Researcher: Which surface does the binder cover? The target is a bacterial SET domain-containing protein: MDHPLVYVKESVIHGKGLFAKQTIKAGAIIGEIAGKPAADDGPYVLWLDEDSRLAIEVQNVFKYINHNPEPNACYYDDLTVVALRDIEKDEEITHHYGECWDE

The starting nanobody, numbered sequentially like the target, is: DVQLVESGGGLVQPGGSLRLSCAASGRTSSPPRMGWFRQAPGKAREFVVAIIRDIPLSDAVSLEGRFTISRDNAKNTVYLQINSLRPEDTAVYYCASGRRVRIRGFLSGKSVGYWGQGTLVTVSS

Modelled complex:
Amino acid sequence: MDHPLVYVKESVIHGKGLFAKQTIKAGAIIGEIAGKPAADDGPYVLWLDEDSRLAIEVQNVFKYINHNPEPNACYYDDLTVVALRDIEKDEEITHHYGECWDE
Amino acid sequence: DVQLVESGGGLVQPGGSLRLSCAASGRTSSPPRMGWFRQAPGKAREFVVAIIRDIPLSDAVSLEGRFTISRDNAKNTVYLQINSLRPEDTAVYYCASGRRVRIRGFLSGKSVGYWGQGTLVTVSS
């Protein structure tokens, strides 16, 4: 999977991870999630609401984002991935399952 | 400032079909998240379907797959195709566009930023 801002390699967190190809500034859109509607939970399923009735099976490089309790990225409901702070080249890009601090 | 204008409502017989349209204006590009809600007489407004960019989302089990959303980004318009219409589908149908928020929820309308005026669909013999 080729992407202008991110690449995939083995992670110290879990399995494969997503890493920055270059510095990404806080507030920048890293990219867009691509996928298809999902009916059930699964390893690459992103849930879109609090009642968990709508989900997307992520099919692009963003399926490899790992969890971190202090993440540097978040998802928006337009399916964009956005940097929460400056991300340095070769730093792993991470998000928080659920909202940023409410797990 | 997005304005949403629904059209295509009307009186149809049970088993019929309708296509509703929602044109968005006041922006240079199509809003990435748009959807449809409905409100039957005496009931709360309920979520029907949404589309986020090119990904349609619905509770297909509860709506039995009768409701299909699509979009034409060149016209800044979303469509709701309603098939196999039943009397319980009688409602005012509202187009909605989302505010840009971190992923939280869409079903409750909490992330809706703009509503249309509504278009009435009546299903009757």

Modeller: It covers strands and loops bearing the target's acidic E32, D77 and D78, aromatic Y75 and Y76, and hydrophobic L48, L54 and I56. All structures and binding outcomes here are computed predictions, not assay measurements.

Researcher: The binder's R33, in CDR1, forms a salt bridge with the target's D77. Does R33->V improve the predicted fit?

Modeller: Yes, predicted binding improves, and the mutation is carried forward. Valine rests against the target's D77 and D78. A compact side chain may fit here well enough to outweigh the lost charge pair.

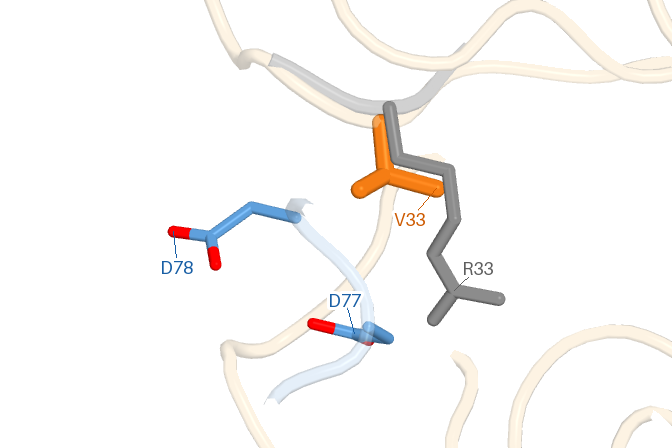
R33->V beside D77 and D78, with the old side chain gray, the new one orange and target residues blue. Here and below, any dashes link polar atoms that lie close in one sampled model; a bond that most other predictions lack is treated as absent in the text.

Researcher: In CDR2, L57 lies against the target's L48 and I56. Tell me whether L57->Y binds better or worse than the best design so far.

Modeller: Far worse, by prediction. No reliable binding arrangement emerges, perhaps because the larger ring fits this hydrophobic patch poorly.

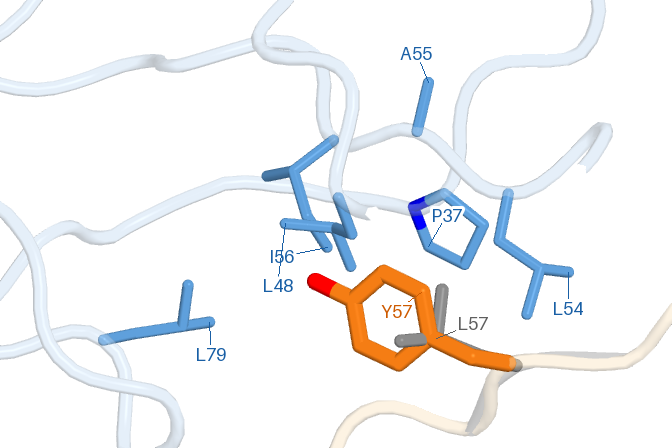
L57->Y overlaid on the earlier pose, near the target's L48, L54 and I56.

Researcher: Does binding get worse or better with L57->Q, which puts an amide in that leucine's place?

Modeller: Much worse, most likely, and again the placement is uncertain. A polar amide is probably a poor partner for hydrocarbon side chains.

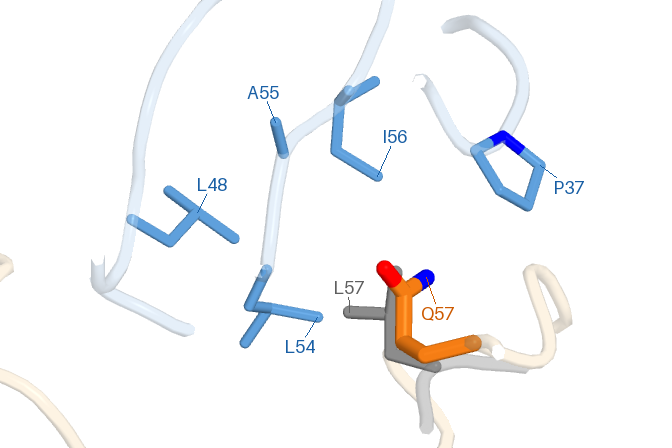
L57->Q near the target's L48, L54 and I56.

Researcher: D59, in CDR2, only grazes the target's R53 and L54. Compared with the best design so far, does D59->Q improve binding?

Modeller: No, predicted binding declines. Glutamine hydrogen-bonds to the target's S52, but the binder's R104 loses its salt bridge to E50. The longer side chain may shift neighbouring contacts.

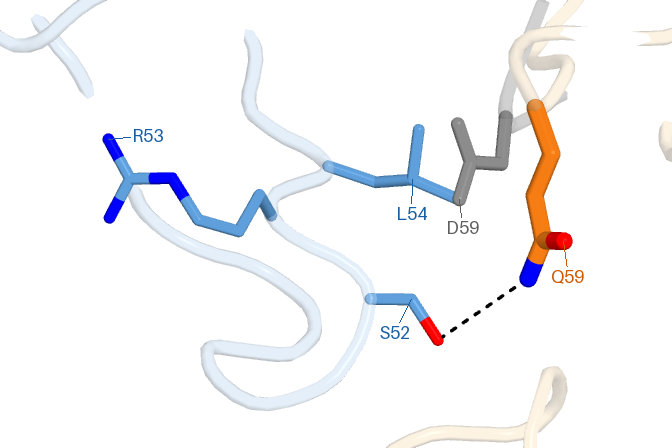
D59->Q with the target's S52, R53 and L54.

Researcher: True or false: L57->T, a smaller residue against the target's L48 and I56, would cost binding.

Modeller: True, the predicted loss is large, with no dependable pose. Since tyrosine and glutamine also fare badly, the patch seems to need both leucine's shape and its hydrophobicity.

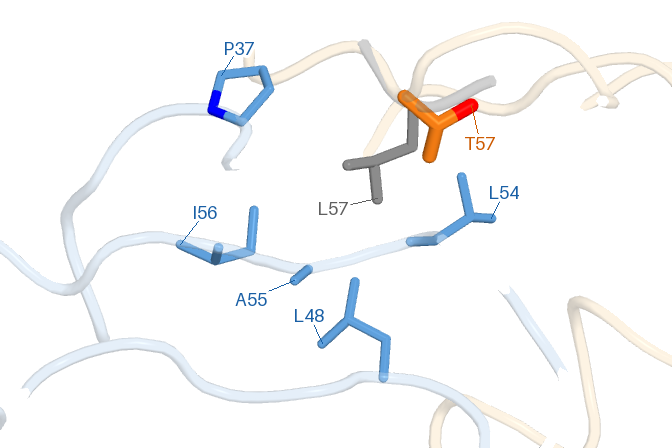
L57->T overlaid on the earlier pose, near the target's L48, L54 and I56.

Researcher: L107, in CDR3, sits against the target's D49 and L54. Estimate whether L107->K improves, impairs or maintains binding.

Modeller: It likely impairs it severely, and the binder finds no convincing position. Despite the nearby aspartate, hydrophobic contact with L54 may matter more than charge.

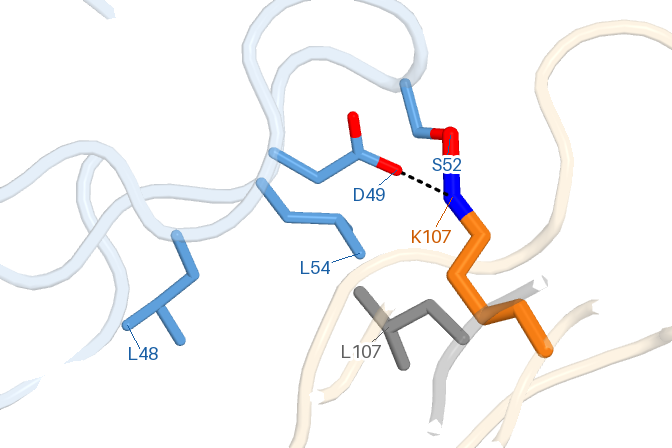
L107->K near the target's L48, D49 and L54.

Researcher: R100, in CDR3, touches the target's I29 and Y76, forms a salt bridge with D78 and hydrogen-bonds to T80. Does R100->Q improve complementarity?

Modeller: No, predicted binding worsens. Glutamine merely brushes the target's Y76, D77 and D78, presumably lacking the reach and charge that arginine supplies.

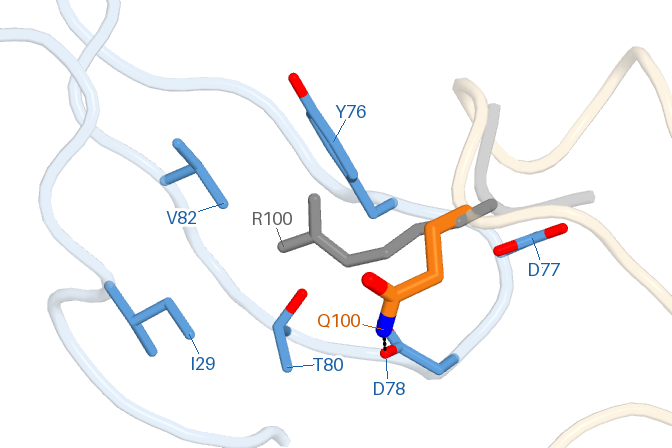
R100->Q with the target's Y76, D77, D78 and T80.

Researcher: I55, in CDR2, contacts the target's P37 and I56. Does I55->W leave binding better or worse?

Modeller: Far worse, in the prediction, with no trustworthy pose. The indole may be too bulky for this spot.

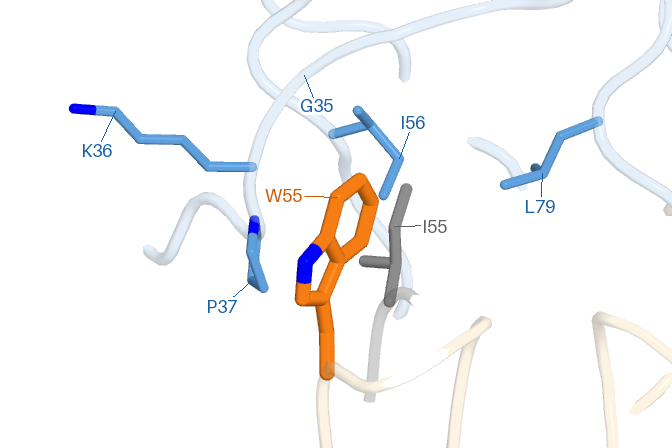
I55->W near the target's K36, P37 and I56.

Researcher: And is binding worse or better with I55->P, replacing the same isoleucine?

Modeller: Much worse, most likely, again without a well-defined complex. Proline shortens the side chain and constrains the backbone, and either could disturb CDR2.

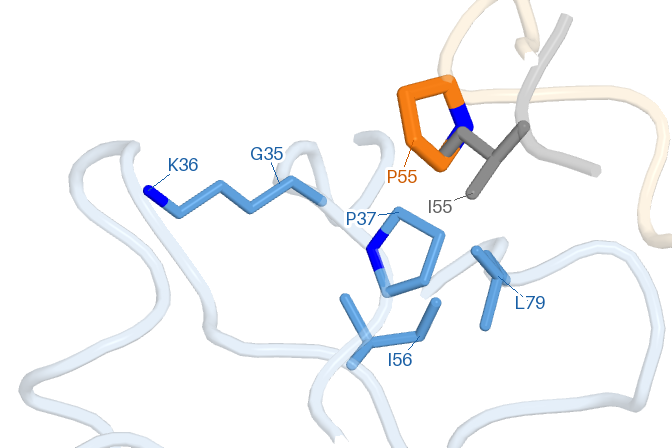
I55->P near the target's K36, P37 and I56.

Researcher: P32, in CDR1, rests on the target's D78. Against the best design so far, does P32->R improve binding?

Modeller: Yes, predicted binding improves greatly, and this mutation joins R33->V. Arginine forms salt bridges with the target's E32 and D78, which probably explains the gain. The binder's R99 and R100 also gain backbone hydrogen bonds to D77, while its P56 takes over contact with P37 from I55.

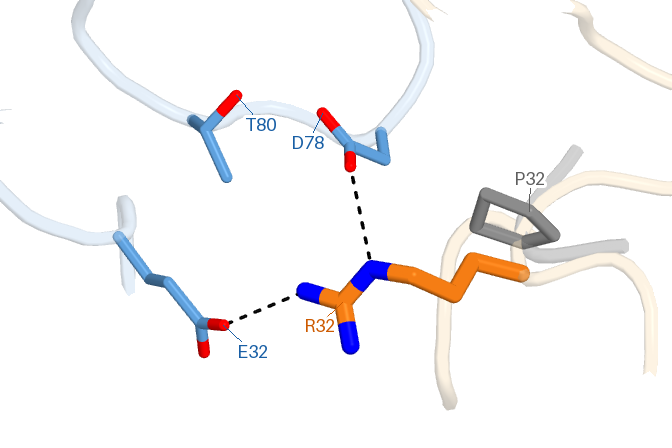
P32->R with the target's E32, D78 and T80.

Researcher: The binder's I55 now leans on the target's K36. True or false: I55->F would cost binding.

Modeller: True, the computed loss is large. Phenylalanine reaches the target's G35, I56 and L79, but the binder's P56 leaves P37. As with tryptophan and proline, a different shape may unsettle the loop.

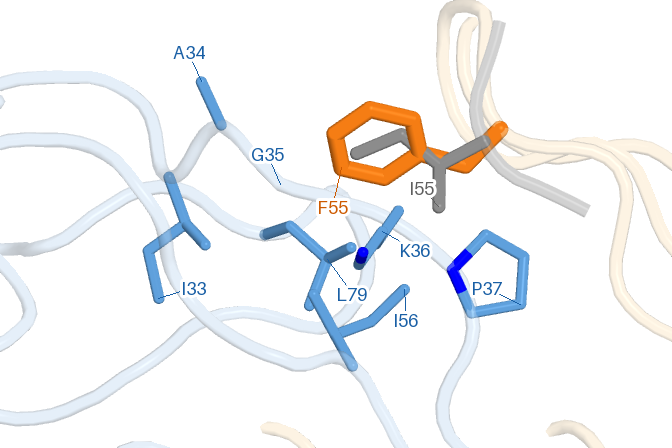
I55->F among the target's G35, K36, P37, I56 and L79.

Researcher: I103, in CDR3, touches the target's Y75 and D77 and pairs backbone to backbone with Y75. Estimate the effect of I103->L.

Modeller: It likely maintains binding, so isoleucine stays. Leucine keeps those contacts and adds the target's L48. The backbone hydrogen bond plausibly works with either side chain.

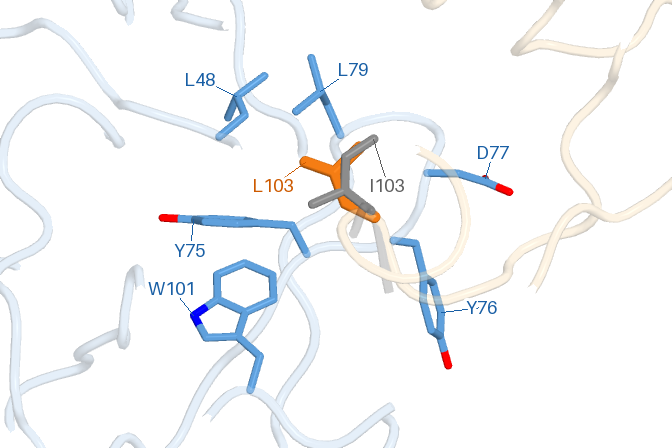
I103->L with the target's L48, Y75 and D77.

Researcher: The binder's L107 now lies against the target's L48 and L54. Does L107->N improve the fit?

Modeller: No, predicted binding worsens sharply. Asparagine hydrogen-bonds to the target's D49 and still touches L54, but loses L48, while the binder's F106 leaves D77. Like lysine, it seems too polar for these leucines.

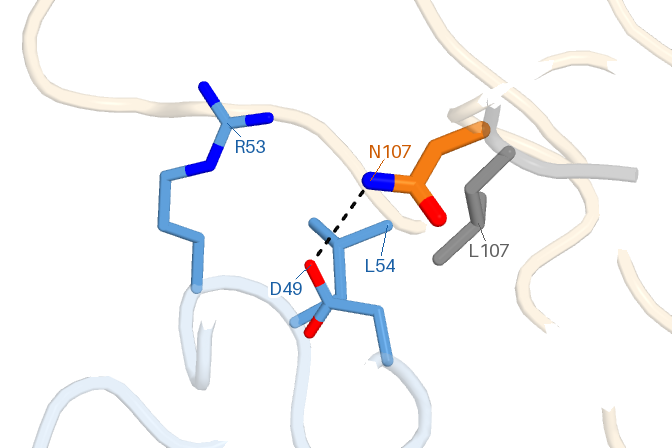
L107->N near the target's D49 and L54, with the old binder overlaid on the new pose.

Researcher: The binder's R53, in CDR2, forms a salt bridge with the target's E32 and hydrogen-bonds to the backbone of I33 and D78. Is R53->S better or worse?

Modeller: Far worse, as modelled. Serine makes no consistent contact, and the binder's R99 and R100 lose their backbone bonds to D77. The long, charged arginine probably anchors this region.

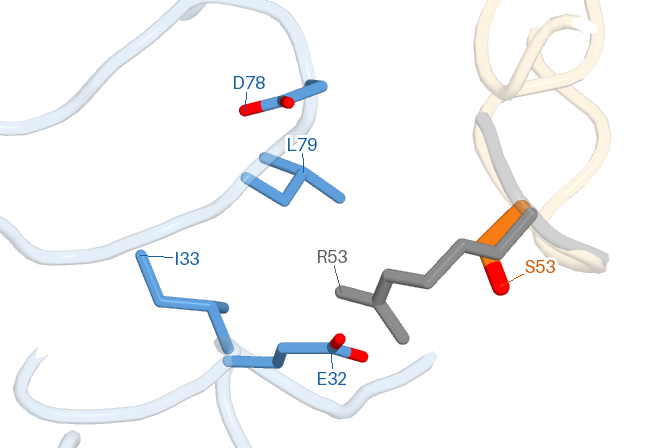
R53->S with the target's E32, I33, D78 and L79.

Researcher: R102, in CDR3, contacts the target's C74, Y76, C100 and W101, hydrogen-bonds to W101's backbone and forms a salt bridge with E103. Does binding get worse or better with R102->P?

Modeller: Most likely neither, so arginine stays. Proline keeps only the packing against C100 and W101. New contacts elsewhere, including a salt bridge from the binder's D59 to the target's R53, may compensate.

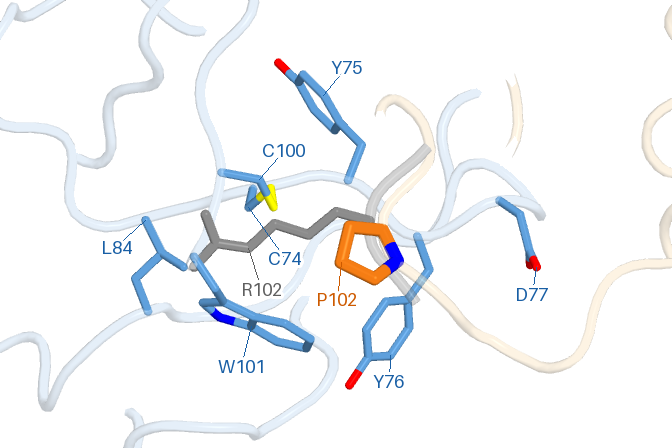
R102->P with the target's C74, Y76, C100 and W101.

Researcher: F106, in CDR3, rests against the target's D77. Compared with the best design so far, does F106->R improve binding?

Modeller: No, predicted binding declines steeply, and no credible pose appears. The contacts don't explain it, though the ring might support CDR3's shape.

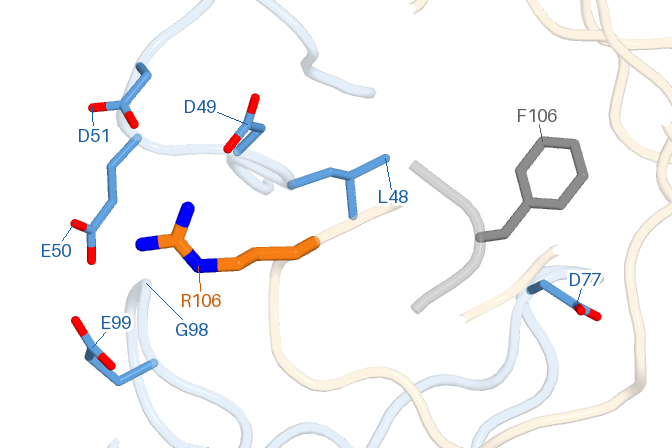
F106->R overlaid on the earlier pose, near the target's D49, E50 and D77.

Researcher: The binder's D59 now touches the target's R53. True or false: D59->E would cost binding.

Modeller: True, predicted binding drops. Glutamate touches the target's L54 instead, and the binder's F106 leaves D77. The charge is unchanged, so extra length, shared with glutamine, is the likelier problem.

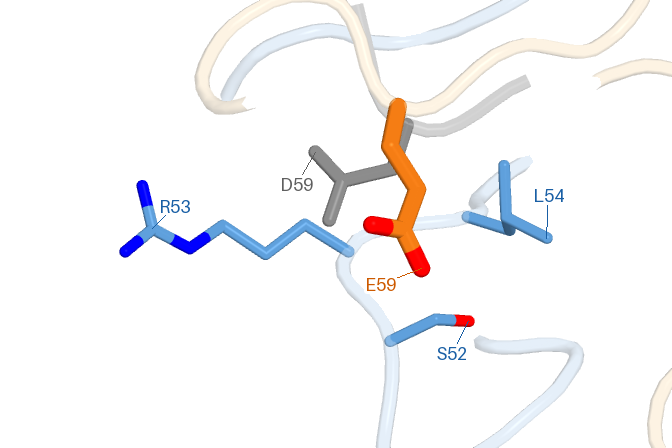
D59->E with the target's S52, R53 and L54.

Researcher: Estimate the effect of L107->K with R32 now in the binder and L107 against the target's L48 and L54.

Modeller: It likely impairs binding severely here too, leaving the pose unresolved. This again suggests a need for a hydrophobic residue.

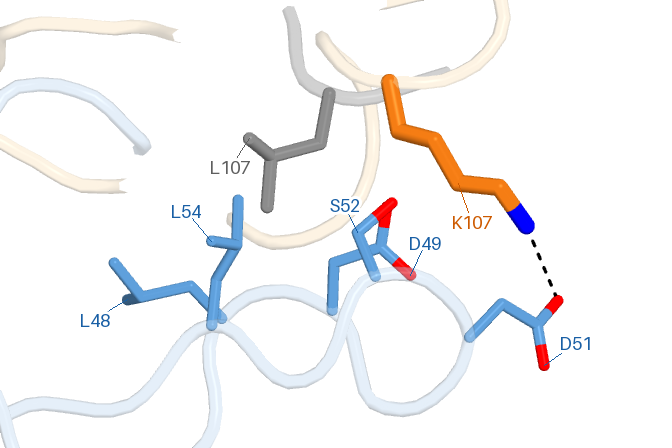
L107->K near the target's L48, D49 and L54.

Researcher: Which design comes out best overall?

Modeller: The P32->R/R33->V variant, predicted to bind far better than the start, with moderate confidence in its interface: DVQLVESGGGLVQPGGSLRLSCAASGRTSSPRVMGWFRQAPGKAREFVVAIIRDIPLSDAVSLEGRFTISRDNAKNTVYLQINSLRPEDTAVYYCASGRRVRIRGFLSGKSVGYWGQGTLVTVSS

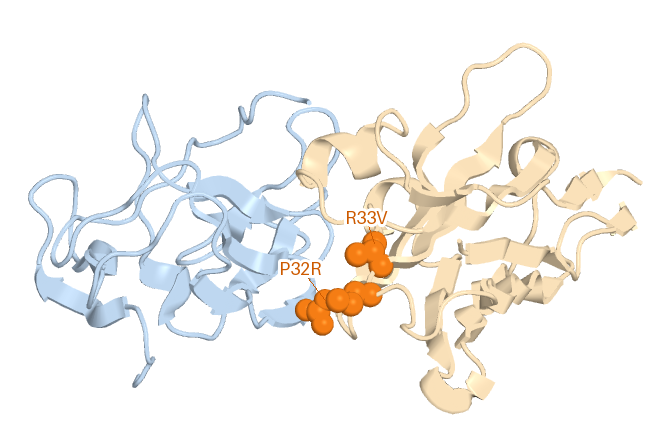
The final complex, with the target pale blue, the binder pale orange and the mutated side chains as orange spheres.

Researcher: What does this target want from a binder?

Modeller: The predictions favor arginines at binder positions 32, 53 and 100, facing the target's E32 and D78, with valine rather than arginine at 33. They favor leucines at 57 and 107 against the patch around the target's L48 and L54, isoleucine at 55, phenylalanine at 106 and a short aspartate at 59. CDR3's backbone pairs with the target's Y75 and D77, and it tolerates proline at 102 or leucine at 103.

The mutations to avoid, by prediction, put polar or charged groups at 57 or 107, rings at 55, arginine at 106 or longer side chains at 59, or replace the arginine at 53 or 100 with a shorter, neutral residue.